# Reworking a nanobody's contacts with a Cyclobacteriaceae toxin, one mutant at a time

The target is a toxin from Cyclobacteriaceae, and the sequence shown may be only one domain of it. The binder is a nanobody, a single antibody domain that reaches its target with three loops: CDR1, CDR2 and CDR3. Numbering runs sequentially along each chain, so it won't match the usual antibody schemes.

Target sequence: MGDYKLSNAAKRDLSSIYEFGIETFGIHQARIYLNKLHKAFLILAENRELGHDVSEFAEGLRRYIFDSHAIFYLPIDSGVFIVRVLGQQMDYKKHIK

Starting binder sequence: QVQLQESGGGLVQAGDSLRLSCTTSGSTSNINGMGWFRQAPGEEREFGASISLLGNTNYADSVKGRFTISRDNAKNTVYLQMNSLKAEDTAVYYCAAGSLFYPFSEEEYLYWGQGTQVTVSS

Structure prediction before any mutation:
Amino acid sequence: MGDYKLSNAAKRDLSSIYEFGIETFGIHQARIYLNKLHKAFLILAENRELGHDVSEFAEGLRRYIFDSHAIFYLPIDSGVFIVRVLGQQMDYKKHIK
Amino acid sequence: QVQLQESGGGLVQAGDSLRLSCTTSGSTSNINGMGWFRQAPGEEREFGASISLLGNTNYADSVKGRFTISRDNAKNTVYLQMNSLKAEDTAVYYCAAGSLFYPFSEEEYLYWGQGTQVTVSS
């Protein structure tokens, strides 16, 4: 069974998504969305190659689209390492390198 | 296998403070939402407080303003600071943990400690 780990940047991304969600949709919907992201991370941990290869941004990096966000992650022996969770319309080069 | 261990309970007088601790051990990956529940003799277990991995808190109305939940993720420990204790706070206090960031119900907390007794004499 695979697990996921969150980078410090990904934790900050999730906090920002939560705060935006509260402001825009209310606290109940923001919490539901964060719980759905958790479930998406578990799916990636069980299916580490489900996302698309985006190694042009960083070696081994993969991207999985969930709703209005892109989940950037690295496969690891125990599952996946979640690097960033960015808005789907963001310029990824600017935010990743 | 996740194990939760509460500590810090005891007998105190009304108006006193206590600090409960709950340490998580074992396979602690994906332990995200944590909380404190309590059960008085002859009563159903009730929600007290919760805290997400991200630090967001929620409190039952009966303890809001008096209790403060906090966590130290590096130590896998959650704390409940209980101030201005009342006789009606007498209960067994249970630490609970789940994988969701924001469990909405008691059943979404998957792991439970054995409980620690808090007794507040008048």

In the starting model, CDR3 lies against the target's helices. Binder F101 packs against target L14, L34 and H38. Binder Y102 covers target Y18, R31 and L34, and binder F104 sits on target H28, R31 and I32. The backbones of F101 and Y102 both hydrogen-bond to target N35, the backbone of S99 does the same with target H38, and L100 rests on N35. From CDR2, L54 meets target L14 and N56 meets target Y18. CDR1 covers the target's first strand, with S29 and N30 at D3 and N32 hydrogen-bonding to Y4 and H38.

Everything here, structures and outcomes alike, comes from computation; no experiment has checked any of it. Each mutant is compared with the working design, meaning the best predicted binder up to that point, and its substitutions come before its result so that you can make your own guess.

## S29Y + F101L + F104L

This mutant trades two CDR3 phenylalanines for leucine and puts a large aromatic in CDR1. In the starting design, S29 packs on target D3, F101 fills the space between L14, L34 and H38, and F104 covers H28, R31 and I32.

The predicted effect is negative, so the starting design remains the working design. The model gives no trustworthy placement for the mutant, so its new contacts can't be read. One inference is that leucine, though greasy, lacks the flat ring that phenylalanine offers to this surface. With three changes made together, none can be singled out.

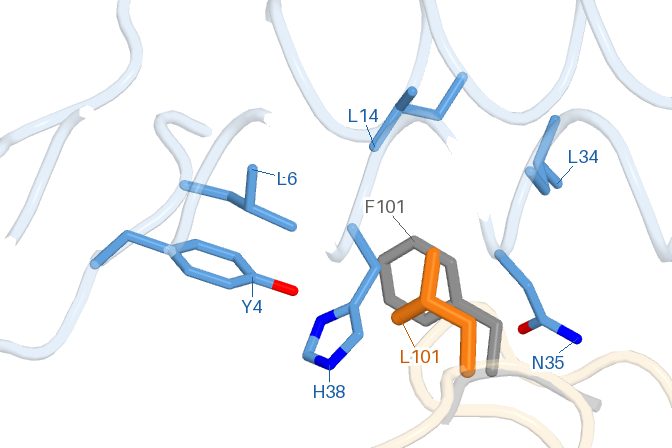
Close-up of F101L, with the old side chain in gray, the new one in orange and target residues Y4, L6, L14, L34, N35 and H38 in blue. The close-ups each come from a single predicted structure, whose polar contacts are dashed; the description keeps to bonds found in a majority of the models.

## Y102F + F104M

Both substitutions are in CDR3. Y102 packs on target Y18, R31 and L34 while its backbone holds N35. F104 lies on H28, R31 and I32. The first change removes only a hydroxyl group; the second swaps a rigid ring for a flexible, still greasy chain.

This mutant is a far better predicted binder, and both substitutions carry forward. F102 and M104 keep every contact their predecessors had, so the contact list doesn't explain the gain. A plausible reason is that the tyrosine hydroxyl, which has no listed hydrogen bond to the target, is costly to bury. The two changes were not separated, so methionine may deserve some or all of the credit.

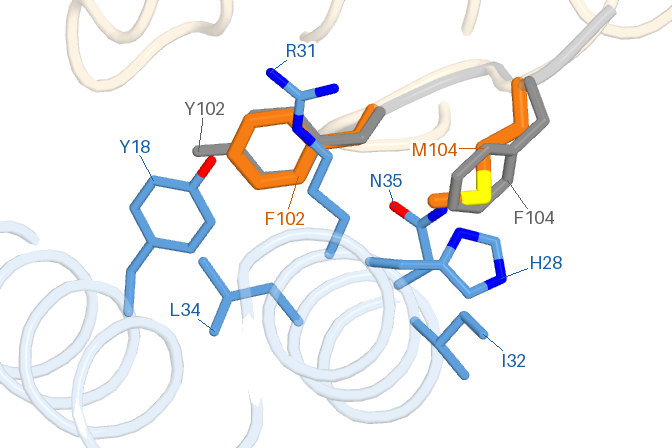
Close-up of Y102F and F104M beside target residues Y18, H28, R31, I32, L34 and N35.

## F101T + F102Y

In the working design, F101 now reaches target L6, L14, L34, H38 and F41, with its backbone on N35. F102 covers Y18, R31 and L34, also with a backbone bond to N35. This mutant puts a small, partly polar threonine at 101 and restores tyrosine at 102.

The pair is computed to be strongly unfavorable, and the working design stays as it was. No reliable pose emerges, so individual contacts can't be compared. Threonine is much smaller than phenylalanine and would probably leave the greasy patch around L14 and L34 poorly filled, though the returning tyrosine may also contribute.

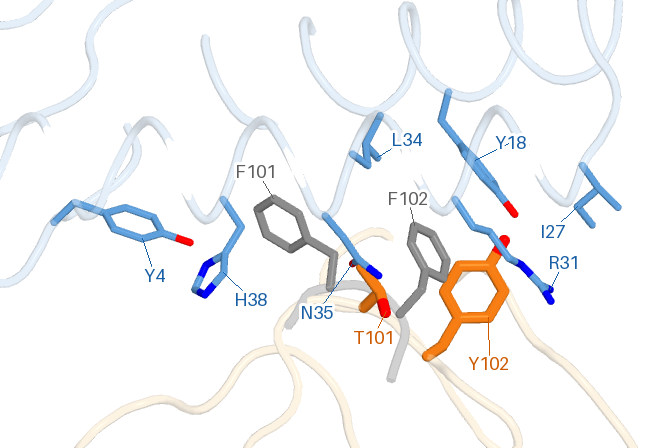
Close-up of F101T and F102Y, laid onto the earlier design's pose, with target residues Y4, Y18, I27, R31, L34, N35 and H38.

## N58Y + F102V + M104Q

N58, in CDR2, packs on target R31. F102 covers Y18, R31 and L34, and M104 lies on H28, R31 and I32. The substitutions bring in an aromatic at 58, a small aliphatic at 102 and a polar amide at 104.

This is a far poorer predicted binder, and nothing is kept. The model can't place it with confidence. Valine keeps the greasy character at 102 but loses the ring and much of the bulk, which may leave Y18 and R31 less well covered. The shares of the other two changes remain unknown.

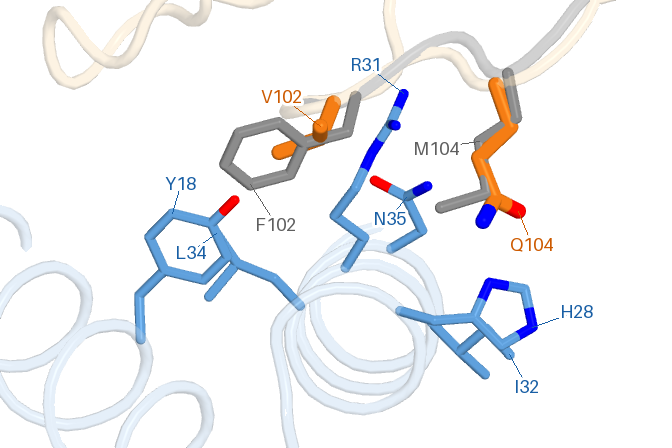
Close-up of F102V and M104Q beside target residues Y18, H28, R31, I32, L34 and N35.

## S99P

This is a single substitution near the start of the CDR3 contact stretch. S99 contributes through its backbone, which hydrogen-bonds to target H38. The newcomer, proline, is the most conformationally restricted of the residues.

The predicted effect is negative, and serine stays. P99 keeps only a faint touch on H38, without the hydrogen bond. The disturbance spreads: F101 no longer packs on L14 or F41, and M104 lets go of I32. Proline's rigidity probably disturbs a loop that relies on its backbone here.

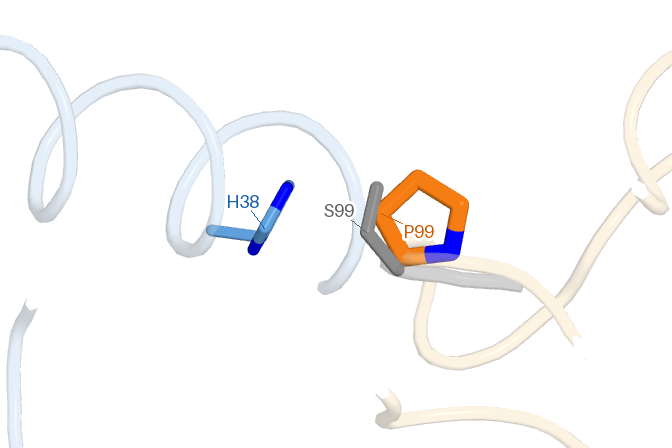
Close-up of S99P beside target residue H38.

## N30Y + L53S + M104N

N30, in CDR1, makes slight contact with target D3, and L53, in CDR2, grazes L6. M104 does more, packing on H28, R31 and I32. The mutant has a larger aromatic at 30 and small polar residues at 53 and 104.

It is computed to be much less favorable than the working design, which stands. Y30 touches D3 and H38 only lightly, while S53 and N104 have no lasting contact with the target. F101 also loses its packing on L14 and F41. The likeliest contributor is asparagine at 104, whose short polar side chain is a poor substitute for methionine's long greasy one, but the three changes come as a set.

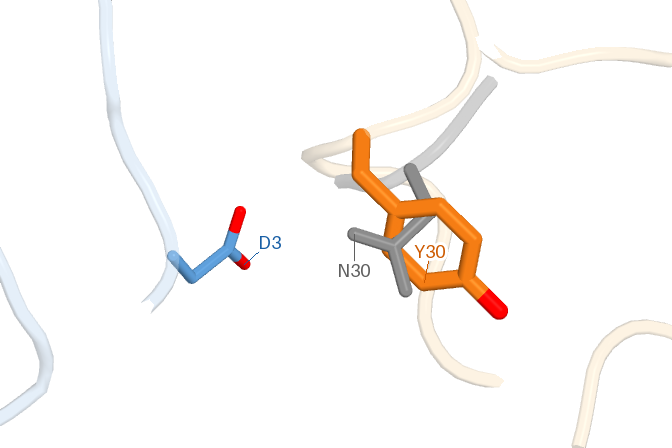
Close-up of N30Y beside target residue D3.

## L54G + N58F + F102Y

L54, in CDR2, packs on target K11 and L14. N58 sits against R31, and F102 covers Y18, R31 and L34. Here the side chain at 54 is removed altogether, an aromatic goes in at 58, and tyrosine returns at 102.

The predicted effect is strongly negative, and all three are dropped. The mutant's placement is too uncertain for a reading of its contacts. Glycine has no side chain to lay against L14, which offers a reasonable explanation, but not one that this combination can prove.

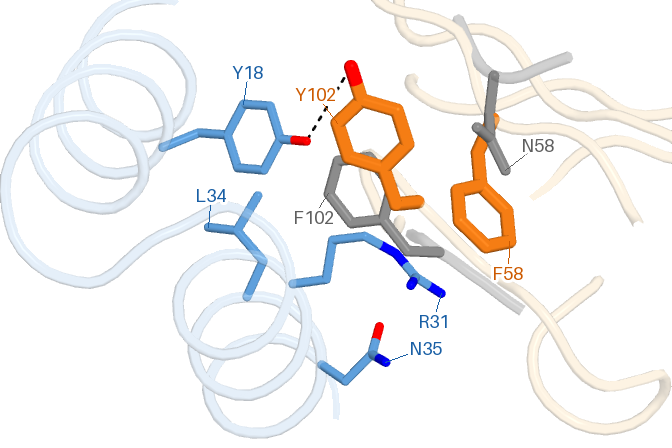
Close-up of F102Y and N58F beside target residues Y18, R31, L34 and N35.

## L100I + F102Y

L100 packs on target N35, next to the two phenylalanines. Isoleucine has the same size and greasiness but branches closer to the backbone. Tyrosine is tried again at 102, where F102 packs on Y18, R31 and L34.

This mutant is a far poorer predicted binder, so L100 and F102 both stay. Its pose isn't dependable, and the contacts therefore don't explain the drop. Since both substitutions look mild on paper, the inference is only that this stretch tolerates little change. A buried hydroxyl at 102 is one candidate cause.

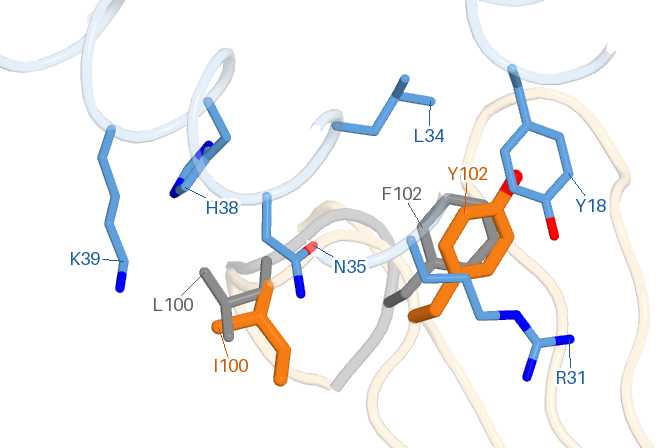
Close-up of F102Y and L100I, laid onto the earlier design's pose, with target residues Y18, R31, L34, N35, H38 and K39.

## L54I + F101L

Both changes exchange one greasy side chain for another. L54 packs on target K11 and L14. F101 packs on L6, L14, L34, H38 and F41, and its backbone bonds to N35.

Again the result is computed to be highly unfavorable, and the working design is unchanged. The model doesn't commit to a pose. Hydrophobicity is retained at both positions, so greasiness alone is evidently not enough. The missing aromatic ring at 101 may matter most, but the altered shape at 54 can't be excluded.

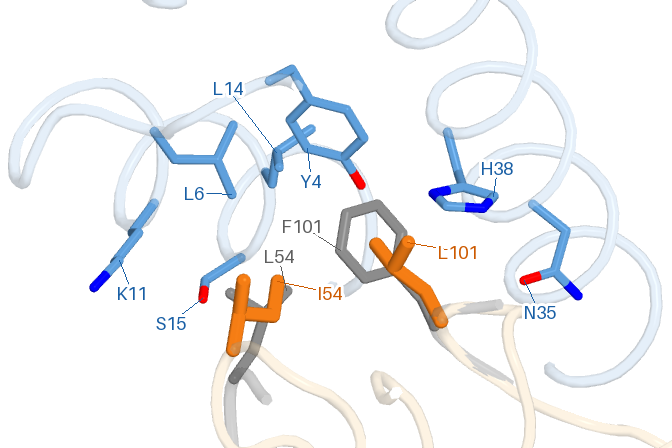
Close-up of F101L and L54I beside target residues Y4, L6, K11, L14, S15, N35 and H38.

## L100T + F101M + M104Y

Three CDR3 contacts change here. L100 rests on target N35, F101 fills the pocket formed by L6, L14, L34, H38 and F41, and M104 covers H28, R31 and I32. The replacements are a smaller, more polar residue, a flexible thioether and an aromatic with a hydroxyl.

The mutant ranks as a far poorer predicted binder and is set aside. No clear binding arrangement comes out of the model. Methionine is long and greasy but has no ring, so it may not replace phenylalanine at 101. The other two changes could be just as responsible.

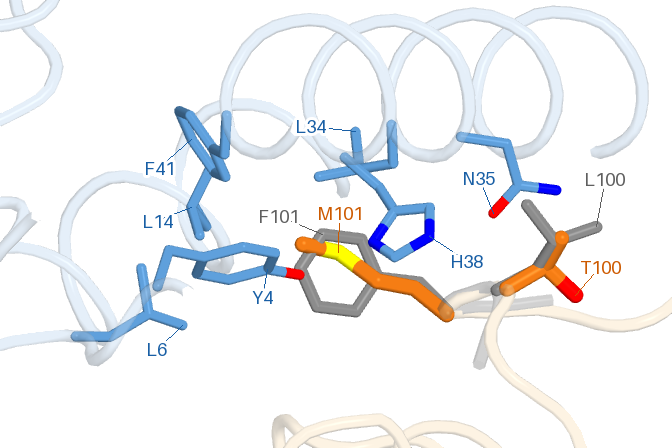
Close-up of F101M and L100T beside target residues Y4, L6, L14, L34, N35, H38 and F41.

## L53V + N56V

Both substitutions are in CDR2. L53 only grazes target L6, whereas N56 packs on Y18. Valine at 53 is a slight trim; valine at 56 replaces a polar amide with a greasy side chain.

The predicted effect is positive, and both valines join the working design. V56 still packs on Y18, and V53's light touch moves from L6 to K11. A greasy side chain probably suits the aromatic face of Y18 better than an amide does, though the pair was never split.

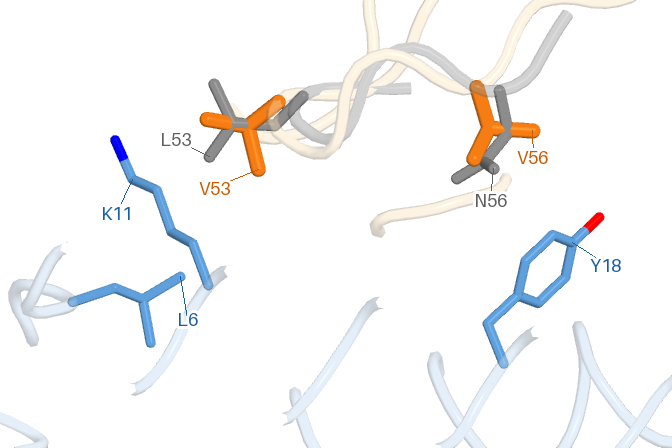
Close-up of N56V and L53V beside target residues L6, K11 and Y18.

## N30S + N58D + S99E

N30 both hydrogen-bonds to and packs on target D3. N58 lies close to R31 with little real contact, and S99 holds H38 through its backbone. The mutant has a smaller polar residue at 30 and acids at 58 and 99.

This is a better predicted binder, and all three substitutions carry forward. D58 forms a salt bridge with R31, S30 keeps the hydrogen bond to D3 but not the packing, and E99 preserves the backbone bond to H38. L100 gives up its contact with H38. The clearest inference is charge pairing: a negative aspartate suits a positive arginine. The other two changes may help, hurt or do nothing.

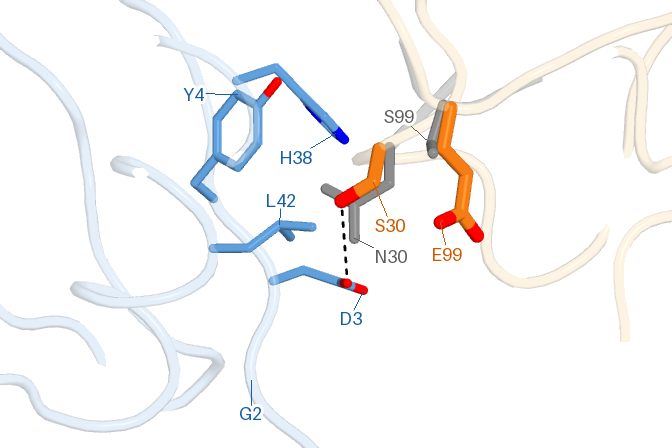
Close-up of N30S and S99E beside target residues G2, D3, Y4, H38 and L42.

## E106I

E106 lies toward the end of CDR3 and has no lasting contact with the target. Isoleucine replaces its negative charge with a greasy, branched side chain.

The predicted effect is neutral, with the two designs ranking about the same, so glutamate is retained. I106 doesn't reach the target either, which fits the absence of a clear change.

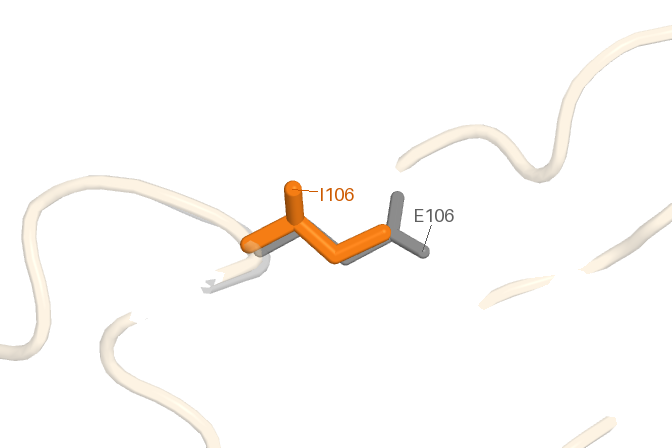
Close-up of E106I, with no target residue near enough to be drawn.

## F101L + F102P

Both central phenylalanines change at once. F101 packs on target L6, L14, L34, H38 and F41, F102 covers Y18, R31 and L34, and the backbones of both bond to N35.

The combination is computed to be deeply unfavorable, and both phenylalanines stay. The pose is too poorly defined to list contacts. Two rings are lost together, and proline also stiffens the backbone, so the fall is unsurprising even though it can't be divided between them.

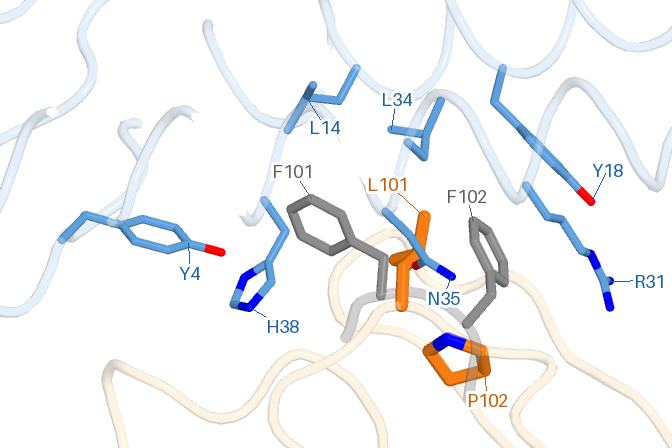
Close-up of F101L and F102P, laid onto the earlier design's pose, with target residues Y4, L14, Y18, R31, L34, N35 and H38.

## L54P + F101I

L54 packs on target K11 and L14, beside the patch where F101 meets L6, L14, L34, H38 and F41. The substitutions place a rigid proline in CDR2 and a branched aliphatic in CDR3.

This mutant is a much poorer predicted binder, and the working design holds. Its contacts can't be resolved with any confidence. Isoleucine is greasy but has no aromatic ring, which again may leave the patch less well covered. Proline at 54 is an equally open suspect.

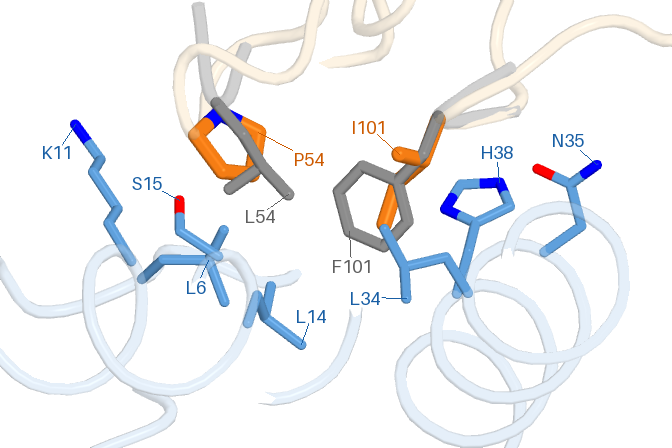
Close-up of F101I and L54P beside target residues L6, K11, L14, S15, L34, N35 and H38.

## G33A

G33 is in CDR1 and has no lasting contact with the target. Alanine adds a single methyl group, making this a small change behind the interface rather than in it.

The predicted effect is positive, and A33 enters the working design. It doesn't touch the target itself, but L100 packs on H38 again and M104 packs on H28. Alanine is less flexible than glycine, so it may steady the binder's loops. That is an inference, since the contacts show the shift but not its cause.

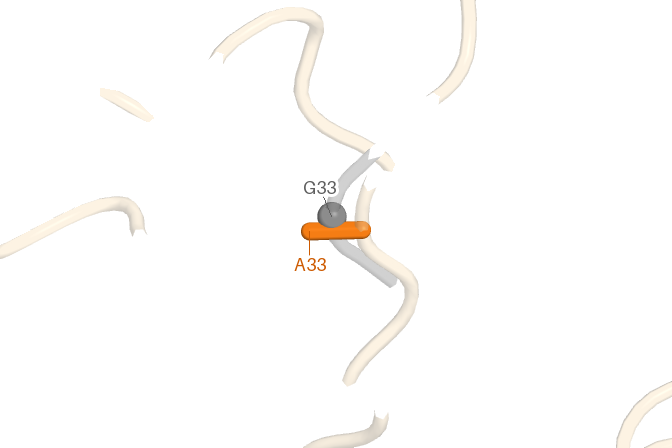
Close-up of G33A, with no target residue near enough to be drawn.

## F102Q

This single substitution tests position 102 alone. F102 packs on target Y18, R31 and L34, and its backbone bonds to N35. Glutamine is reasonably long, but polar and without a ring.

It is a far poorer predicted binder, and F102 remains. Q102 keeps Y18, R31 and the backbone bond but loses L34. Elsewhere, L54 gains L34 and F101 gains Y4, without making up the difference. A polar amide is probably a poor match for the greasy L34 and the aromatic Y18.

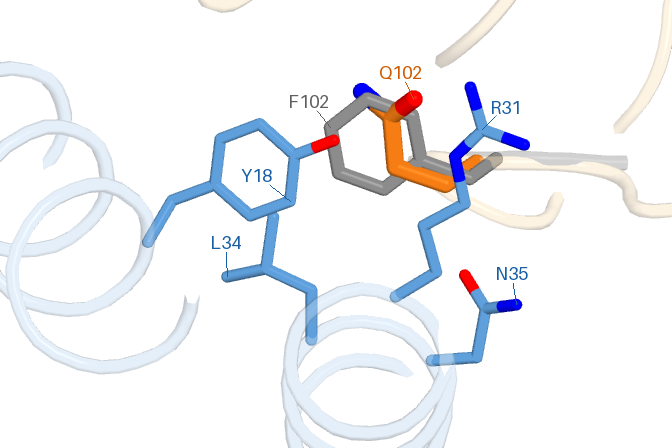
Close-up of F102Q beside target residues Y18, R31, L34 and N35.

## F101W + M104Y

F101 is exchanged for a larger aromatic and M104 for a tyrosine. F101 packs on target L6, L14, L34, H38 and F41 with its backbone on N35, while M104 covers H28, R31 and I32.

The predicted effect is strongly negative, and neither change is kept. W101 holds all of F101's contacts and adds a hydrogen bond to Y4. Y104, however, exchanges its packing for a hydrogen bond to N35. N32 loses its bond to Y4, L54 loses K11, and L100 loses H38. Tryptophan's extra bulk may push neighbors aside, but the change at 104 is just as plausible a source.

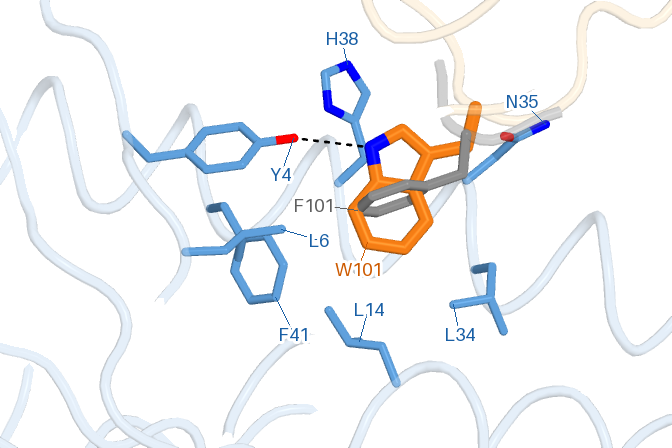
Close-up of F101W beside target residues Y4, L6, L14, L34, N35, H38 and F41.

## S30G + L54V + V56L

S30 lightly touches target D3, L54 packs on K11 and L14, and V56 packs on Y18. The mutant removes one small polar side chain, shortens one greasy residue and lengthens another.

This is computed to be far less favorable, so S30, L54 and V56 all stay. G30 has no contact with the target, but V54 keeps K11 and L14, L56 adds S15 to Y18, and F101 gains Y4. Only L100's packing on H38 is lost besides. These contacts don't account for so large a drop.

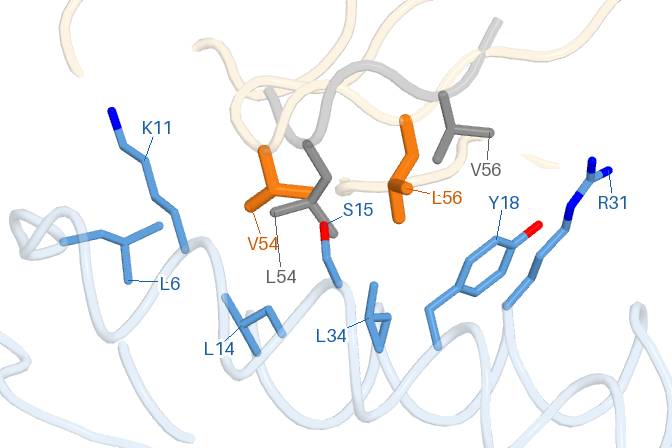
Close-up of L54V and V56L beside target residues L6, K11, L14, S15, Y18, R31 and L34.

## The final design

The best predicted binder is the working design left by G33A. It differs from the start by N30S + G33A + L53V + N56V + N58D + S99E + Y102F + F104M, and it ranks far better than the start in the predictions.

Final binder sequence: QVQLQESGGGLVQAGDSLRLSCTTSGSTSSINAMGWFRQAPGEEREFGASISVLGVTDYADSVKGRFTISRDNAKNTVYLQMNSLKAEDTAVYYCAAGELFFPMSEEEYLYWGQGTQVTVSS

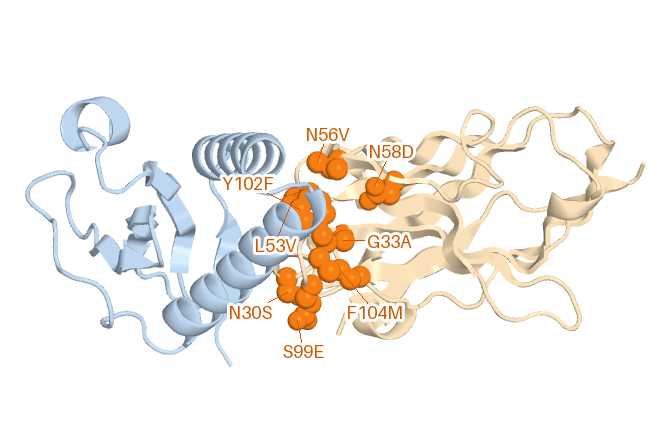
The whole final complex, with the target in pale blue, the binder in pale orange and the side chains that differ from the start as orange spheres.

## What this target wants from a binder

The predictions favor a greasy, largely aromatic CDR3 laid across the target's helices. Position 101 carries the center, against L6, L14, L34, H38 and F41, and phenylalanine is the only residue there that survives. Leucine, isoleucine, methionine, threonine and tryptophan all appear in losing mutants, though always with company.

Position 102 also favors phenylalanine, over Y18, R31 and L34. Glutamine fails there on its own, which is the cleanest evidence at this site. Tyrosine, valine and proline fail only in combinations. At 104, methionine suits H28, R31 and I32; leucine, glutamine, asparagine and tyrosine all sit in losing sets, so polar replacements look risky rather than excluded.

In CDR2, leucine at 54 is the safe choice against K11 and L14, since every mutant that changes it loses. Valine at 56 fits Y18, and an acid at 58 can pair with R31, whereas aromatics at 58 appear only in losing sets. Leucine at 100 is likewise best left alone on present evidence.

The backbone matters too. CDR3 holds N35 and H38 through its backbone at 99, 101 and 102, and proline at 99 is predicted to hurt by itself. Glutamate at 99 keeps that bond. In CDR1, small polar residues at 29, 30 and 32 suit D3 and Y4, while alanine at 33 helps without touching the target.

So the predictions favor keeping F101, F102 and L54, adding negative charge opposite R31, and avoiding proline in the contact loops and polar side chains where the target is greasy.